# Nanobody recognition of a heavy metal-associated domain

The target is a heavy metal-associated domain-containing protein from Comamonadaceae.

Target sequence: MKSVILKVEGMSCNGCAERIRAGVVAQPGVQNANVSFDQGQARVLYDQQATDESRLVDAVEKLGFRVVSRTAL

Starting nanobody, numbered sequentially along the chain: QVQLQESGGGLVQAGGSLRLSCTYSGQTSSIYAMGWFRQAPGKERETVATIDILFGATQYADAVKGRFTISRDNAKDTVYLEMNSLKPEDTAVYYCASATLIRDRLEYDNWGQGTQVTVSS

The two are predicted to dock like this:
């Protein structure tokens, strides 16, 4: 398991954060996610054998948000 | 500021075990990860193990995989390093460090004073 921090633009409220969290957790290989609208961040715990950072970025961007950076932990 | 306090170092025979503890306090909501690092005389400091504070995901240096375990107790704001099957090459000063996010980079910017671990043959 690995974790990544995605910096996300376009979150305007906690409802946007919940849409991102739900969309990301629905992705194959994602075990958990925490999304903060205050910090503009999505923190994602994932199985690196089942998915990768690029697929997680795609999932967020398909919801209508922009990922401006990613930081592996 | 974050304050780190390490304990648990000492002298142990090869094949032995030690458990290091690191208690963190202060502005802890800014901490993203904790790590154990070590530096032997004449060598560069190296990463031993890291842990994501939110999810508990761990990473280990190859040299310690299967022998060392990093863990956390978020209720006690404490991170542990359980060291088993110790070898003389594990002899070093061990440091606890906390990481924050600076300009979208994870940076270990708070360090403990270090605790000596000596493994005799």
């Amino acid at each position: 398991m690995k974790s990544v921090i995605l910096k996300v633009e376009g979150m305007s409220c906690n409802g946007c954060a919940e849409r991102i969290r739900a969309g990301v957790v629905a992705q194959p290989g994602v075990q958990n996610a925490n999304v903060s609208f205050d910090q503009g961040q999505a923190r994602v715990l994932y199985d690196q054998q089942a998915t990768d950072e690029s697929r997680l970025v795609d999932a967020v961007e398909k919801l209508g948000f922009r990922v401006v950076s990613r930081t592996a932990l | 500021q974050v304050q780190l306090q390490e304990s648990g170092g000492g002298l142990v025979q090869a094949g032995g075990s030690l458990r290091l503890s690191c208690t963190y306090s202060g502005q802890t909501s800014s901490i993203y990860a904790m790590g154990w690092f070590r530096q032997a005389p004449g060598k560069e400091r190296e990463t031993v193990a890291t842990i994501d504070i939110l999810f508990g995901a761990t990473q280990y240096a190859d040299a310690v995989k299967g022998r060392f375990t990093i863990s956390r107790d978020n209720a006690k704001d404490t991170v542990y390093l359980e060291m088993n099957s110790l070898k003389p090459e594990d002899t070093a000063v061990y440091y606890c460090a906390s990481a924050t996010l600076i300009r979208d980079r994870l940076e270990y910017d708070n360090w403990g004073q270090g605790t000596q671990v000596t493994v005799s043959s």

All structures and changes in binding described here are computed predictions, not measurements.

## 1. Mutant L106E

L106E has far lower predicted affinity for the target than the parent sequence. Leu106, in the binder's CDR3, rests against Leu73 at the target's C-terminus. With glutamate there, the binder can no longer be placed reliably, plausibly because a carboxylate gives up water beside a leucine and receives nothing in return. Leu106 stays.

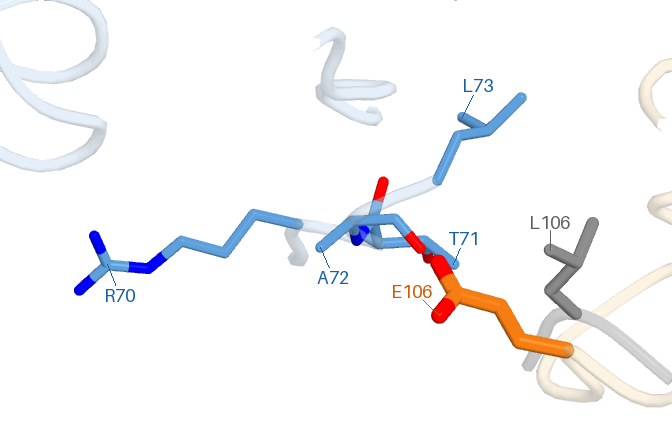
L106E laid onto the parent pose, with the old side chain gray, the new one orange, and target Arg70, Thr71, Ala72 and Leu73 blue. Only one of the repeated predictions is pictured each time, with dashes for its possible hydrogen bonds; the text goes by what most predictions agree on, which may be fewer bonds.

## 2. Mutant T58A

Assessed against the target, T58A shows a predicted gain in affinity. Neither threonine nor alanine at this CDR2 position keeps a lasting contact with the target, but the neighbouring binder residue, Gln59, gains a hydrogen bond to the backbone of target Met1. Removing a β-branched side chain may let this stretch settle into a better position. T58A becomes part of the parent sequence.

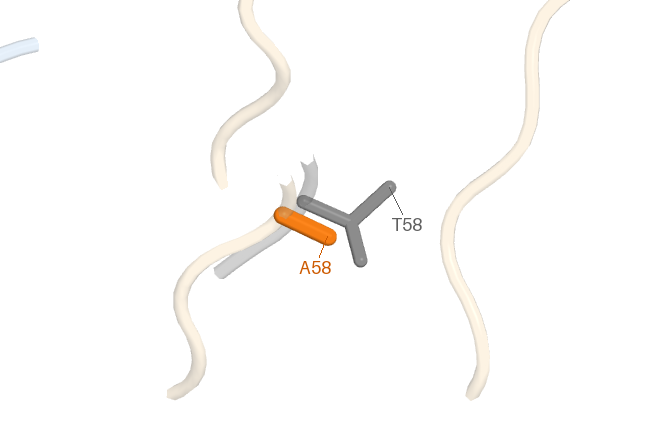
T58A, with no target residue near enough to be drawn.

## 3. Mutant F55V/D104R

The mutant combining F55V and D104R is predicted to bind far more loosely than the parent sequence. Phe55 in CDR2 spreads over the target's strands at Asn32, Ala33, Arg43, Val44 and Leu45. Asp104 in CDR3 forms a salt bridge with target Lys7 and hydrogen bonds nearby. Valine would cover less surface, and arginine would bring like charges together. The mutant has no dependable binding geometry, and the blame cannot be divided from this result alone. Neither edit is kept.

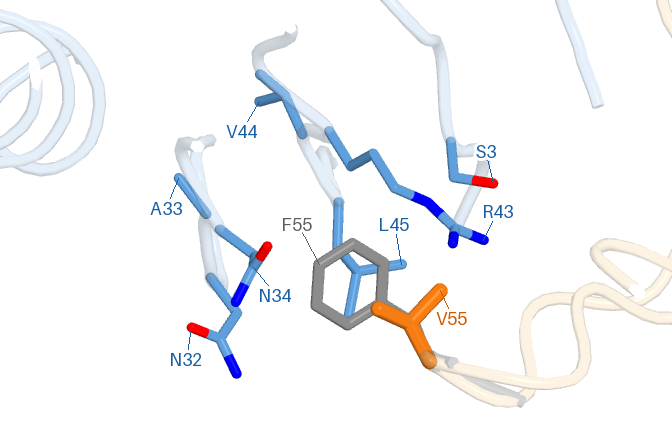
F55V laid onto the parent pose, among target Ser3, Asn32, Ala33, Asn34, Arg43, Val44 and Leu45.

## 4. Mutant D104K

In silico, D104K should sharply lower affinity for the target. Besides pairing with target Lys7, binder Asp104 touches and hydrogen-bonds to Ser69 and makes a backbone hydrogen bond to Thr71. The lysine mutant's placement is uncertain, but trading a salt bridge for repulsion from Lys7 is a likely cause. Charge reversal here might therefore have been enough to undo the preceding double mutant. Asp104 is retained.

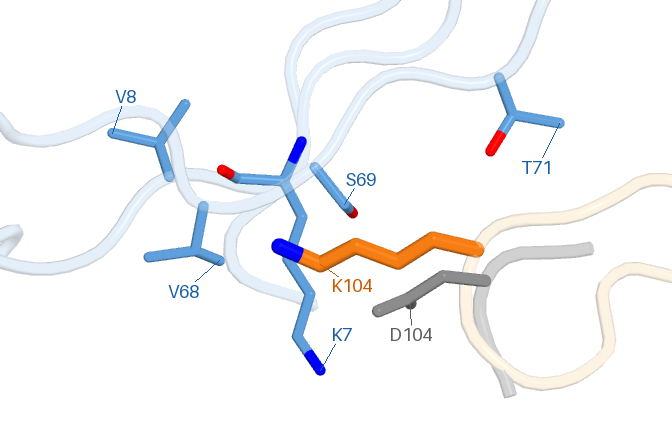
D104K laid onto the parent pose, near target Lys7, Val8, Val68, Ser69 and Thr71.

## 5. Mutant Y32R

For Y32R, computed affinity is much lower than for the parent sequence. Tyr32 in CDR1 lies against target Ile5 and Arg43 and hydrogen-bonds to Gln41, a mixed environment suited to an aromatic ring with a polar tip. Arginine yields no trustworthy complex, perhaps because it removes the ring and sets a positive charge beside Arg43. The edit is dropped.

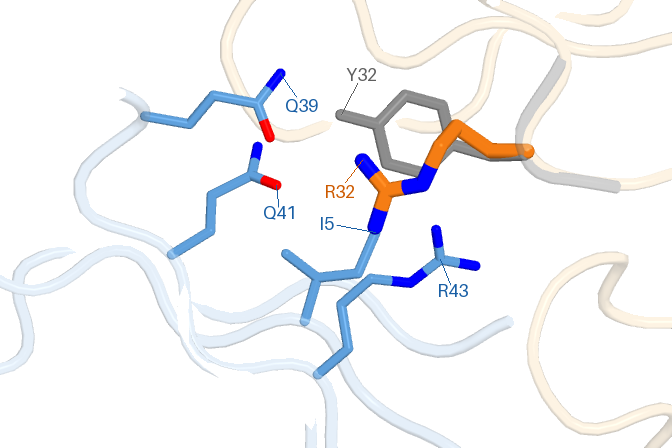
Y32R laid onto the parent pose, with target Ile5, Gln39, Gln41 and Arg43.

## 6. Mutant L101W/L106S

Together, L101W and L106S bring a large predicted loss in affinity. These CDR3 leucines cover adjoining parts of the target, Leu101 meeting Ile5 and Thr71, and Leu106 meeting Leu73. Tryptophan may be too bulky for the first site, and serine too small and polar for the second. Neither edit is tested alone, and the modelled complex is too uncertain to separate them. Both leucines stay.

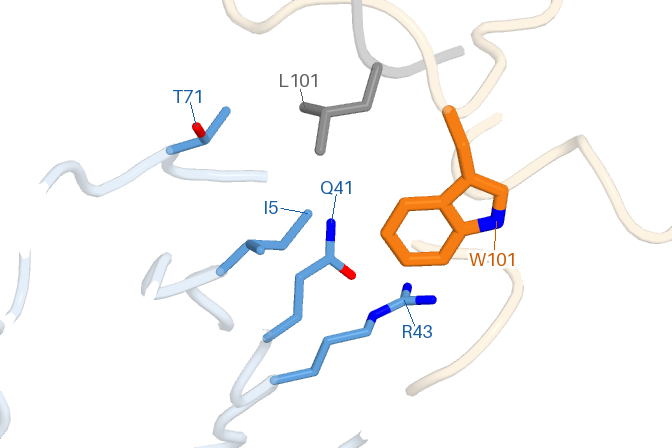
L101W laid onto the parent pose, beside target Ile5, Gln41, Arg43 and Thr71.

## 7. Mutant L54D

L54D is expected to give a looser binder than the parent sequence. Leu54 in CDR2 touches target Asn34 and Arg43. Aspartate stays against Arg43 and forms a salt bridge with it, but leaves Asn34, which binder Phe55 now contacts. Meanwhile, binder Asp52 loses its own salt bridge to Arg43. The short acid thus appears to replace an existing ion pair while sacrificing some of leucine's packing. It is not carried forward.

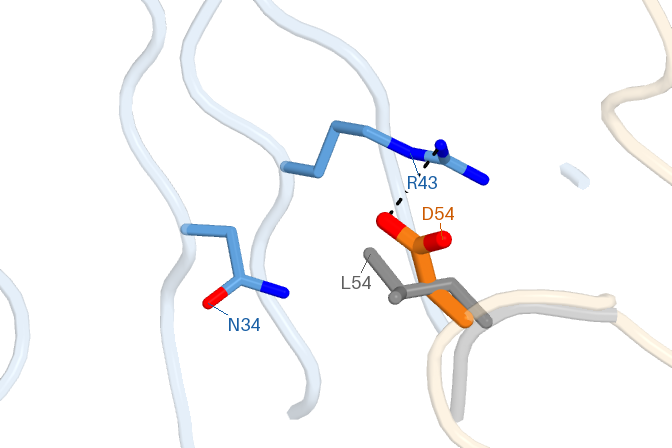
L54D beside target Asn34 and Arg43.

## 8. Mutant L106F

By prediction, L106F should greatly reduce affinity. Phenylalanine preserves the nonpolar character of the binder's contact with target Leu73, yet no well-defined complex emerges. Hydrophobicity alone seems insufficient, and a broad, rigid ring may fit poorly where a branched aliphatic chain sits comfortably. The parent sequence is unchanged.

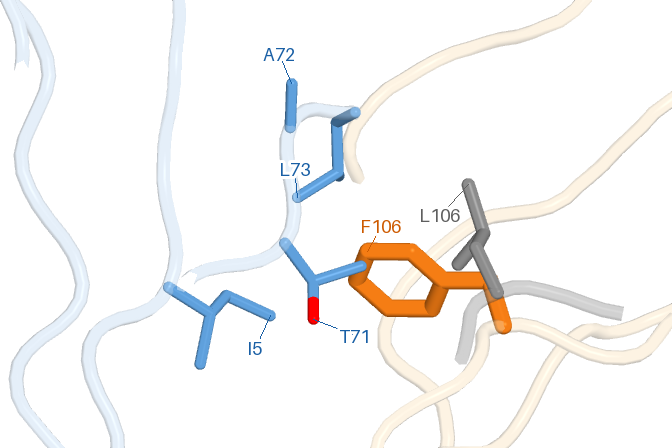
L106F with target Ile5, Thr71, Ala72 and Leu73.

## 9. Mutant L54E

L54E has higher predicted affinity than the parent sequence. Glutamate preserves leucine's packing against target Asn34 and Arg43, adding a hydrogen bond to the former and a salt bridge to the latter. Binder Asp52 keeps its bridge to Arg43 and now nestles against target Ser3. Binder Phe55 also reaches Asn34, although Leu101 loses touch with target Ile5.

The contrast with aspartate suggests that reach matters: an extra methylene may let the acids at positions 52 and 54 share the arginine. L54E joins T58A in the parent sequence.

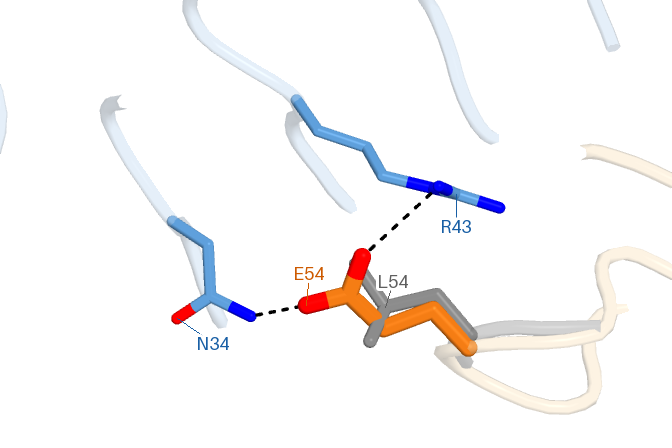
L54E beside target Asn34 and Arg43.

## 10. Mutant R103G

Modelled against the target, R103G shows essentially no change in affinity. Arg103 in CDR3 has no persistent target partner, whereas glycine makes a backbone hydrogen bond to target Lys7. In exchange, binder Asp104 loses its salt bridge to Lys7 and its hydrogen bond to Ser69. The gain and losses may roughly cancel in a more flexible loop. The parent sequence keeps Arg103.

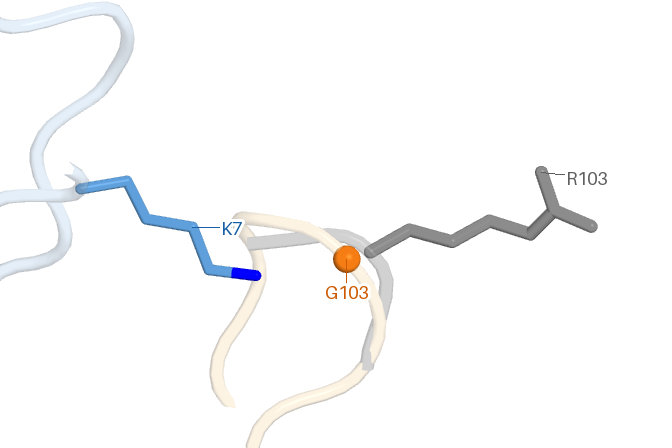
R103G near target Lys7.

## 11. Mutant E54Q

The E54Q mutant is predicted to bind less tightly than the parent sequence. Glutamine has nearly the shape of glutamate and still lies against target Asn34 and Arg43, but a hydrogen bond to Arg43 replaces the salt bridge. The hydrogen bond to Asn34 disappears, as does binder Phe55's contact with that residue. Read alongside L54D, this suggests that glutamate's advantage needs both length and charge. Glu54 stays.

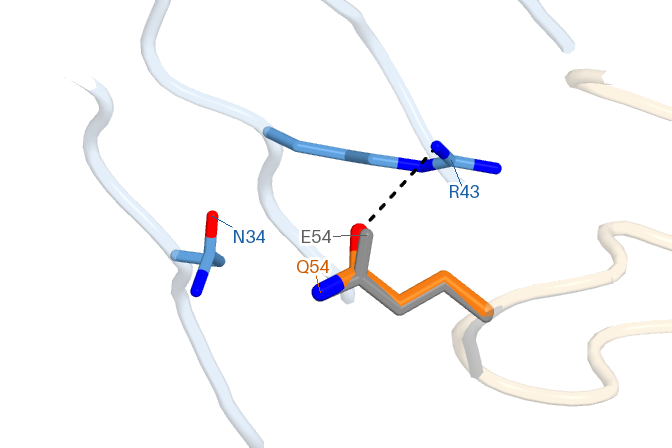
E54Q beside target Asn34 and Arg43.

## 12. Mutant L106K

In silico, L106K should lower affinity substantially. Lysine still touches target Leu73, presumably through its methylenes, while binder Tyr32 gains contact with Leu73 and Leu101 returns to target Ile5. However, binder Asp52 loses both its hydrogen bond to target Ser3 and its salt bridge to Arg43. Accommodating a long, charged side chain may disturb polar interactions that the added packing cannot replace. The edit is discarded.

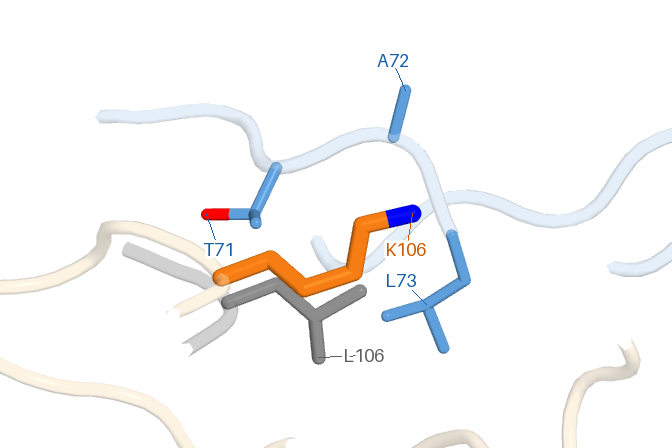
L106K with target Thr71, Ala72 and Leu73.

## 13. Mutant L106F with Glu54 present

L106F, now made alongside Glu54, again has far lower computed affinity than the parent sequence. This time the ring can be located, against target Thr71 and Leu73, and binder Leu101 regains target Ile5. The cost appears in CDR2, where Asp52 loses its packing with target Ser3 and Leu73, and Glu54 its packing with Asn34. Extra bulk in one loop may unseat another. Leu106 is retained.

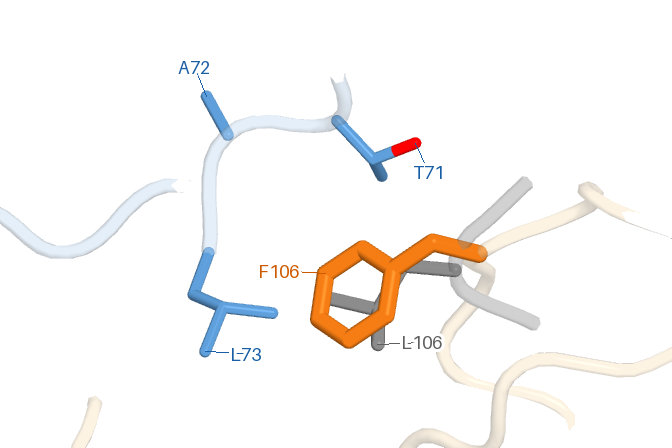
L106F with target Thr71, Ala72 and Leu73.

## 14. Mutant L106Y

Evaluated against the target, L106Y shows a large predicted loss in affinity. Where leucine meets target Leu73, tyrosine leaves the binding arrangement unresolved. Acidic, basic and aromatic replacements all fare poorly at this position, which suggests that leucine's size, shape and nonpolar surface matter together. The parent sequence stands.

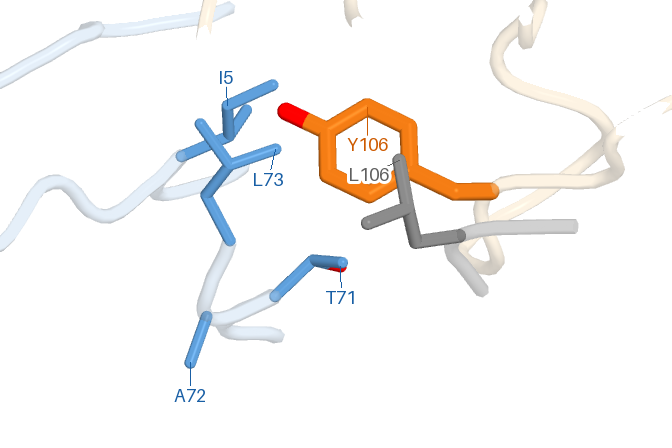
L106Y laid onto the parent pose, near target Ile5, Thr71, Ala72 and Leu73.

## 15. Mutant A99G/D109P

The mutant combining A99G and D109P is expected to bind more tightly than the parent sequence. The edits lie toward opposite ends of CDR3, and neither position consistently touches the target before or after. Binder Leu101 recovers its contact with target Ile5, but so it does in some poorly performing mutants, so the contacts do not fully explain the gain. Glycine frees the backbone and proline restricts it, which may reshape the loop favorably. Neither edit can be credited separately, and both are carried forward.

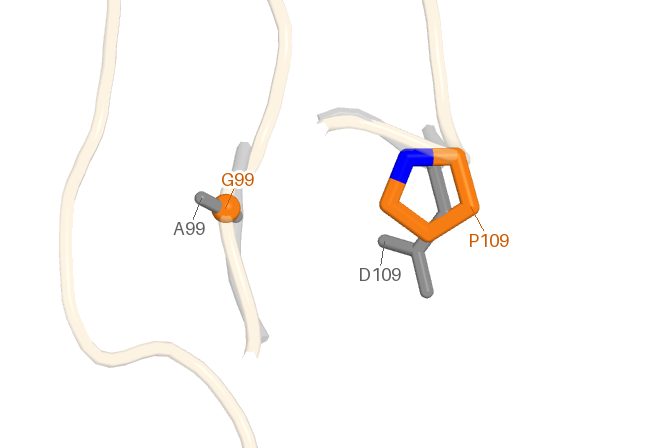
A99G and D109P, with no target residue near enough to be drawn.

## 16. Mutant I53L

By prediction, I53L should lower affinity for the target. Either side chain at this CDR2 position only grazes target Arg43, and the visible difference lies elsewhere, as binder Leu101 parts from target Ile5. That contact is also lost with the favorable L54E, so it is a weak explanation. Isoleucine's β-branch may instead help to shape the loop between Asp52 and Glu54. Ile53 stays.

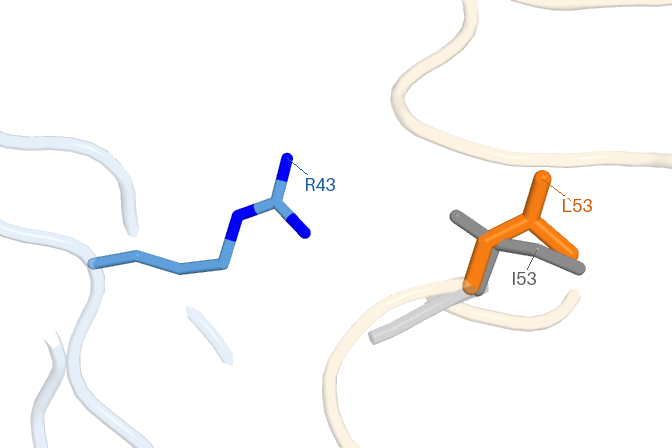
I53L near target Arg43.

## The resulting design and what the target favors

The best design carries L54E, T58A, A99G and D109P. Its predicted binding is far better than that of the starting nanobody, and its interface is modelled with confidence.

Final sequence: QVQLQESGGGLVQAGGSLRLSCTYSGQTSSIYAMGWFRQAPGKERETVATIDIEFGAAQYADAVKGRFTISRDNAKDTVYLEMNSLKPEDTAVYYCASGTLIRDRLEYPNWGQGTQVTVSS

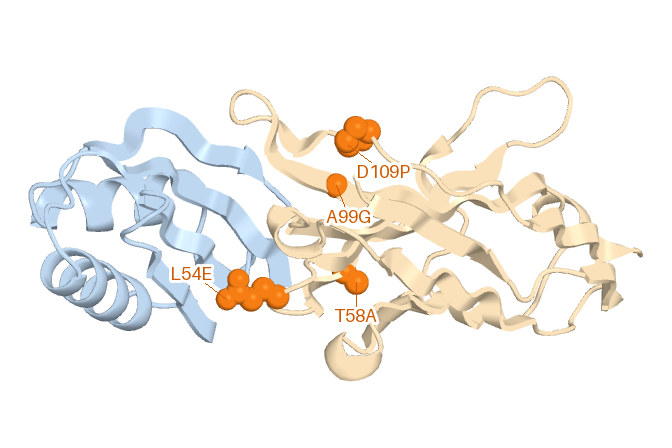
The final complex, with the target pale blue, the binder pale orange, and the side chains changed by L54E, T58A, A99G and D109P as orange spheres.

The predictions favor a binder that meets the positive charges on the target's strands with acids and surrounds them with closely fitted nonpolar groups. Target Arg43 is central, pairing with both Asp52 and Glu54 of the binder. Asp52 also hydrogen-bonds to target Ser3, and position 54 does best with an acid long enough to engage target Asn34 as well. Binder aromatics flank the arginine, Phe55 covering the strands around Asn32 and Leu45, and Tyr32 meeting Ile5 and Gln41.

In CDR3, the favored arrangement has Asp104 facing target Lys7 and Ser69, Leu101 against Ile5 and Thr71, and Leu106 against Leu73. At the target's N-terminus, binder Ala57 touches Lys2 and Gln59 hydrogen-bonds to the Met1 backbone. Ala58 and the Gly99/Pro109 pair appear to help indirectly, and isoleucine is preferred to leucine at 53.

The predictions argue against a positive charge at binder positions 32 or 104, a shorter acid or neutral amide at 54, and a charged or aromatic residue at 106. They also suggest weighing each new contact against whatever it displaces elsewhere, particularly around binder Asp52.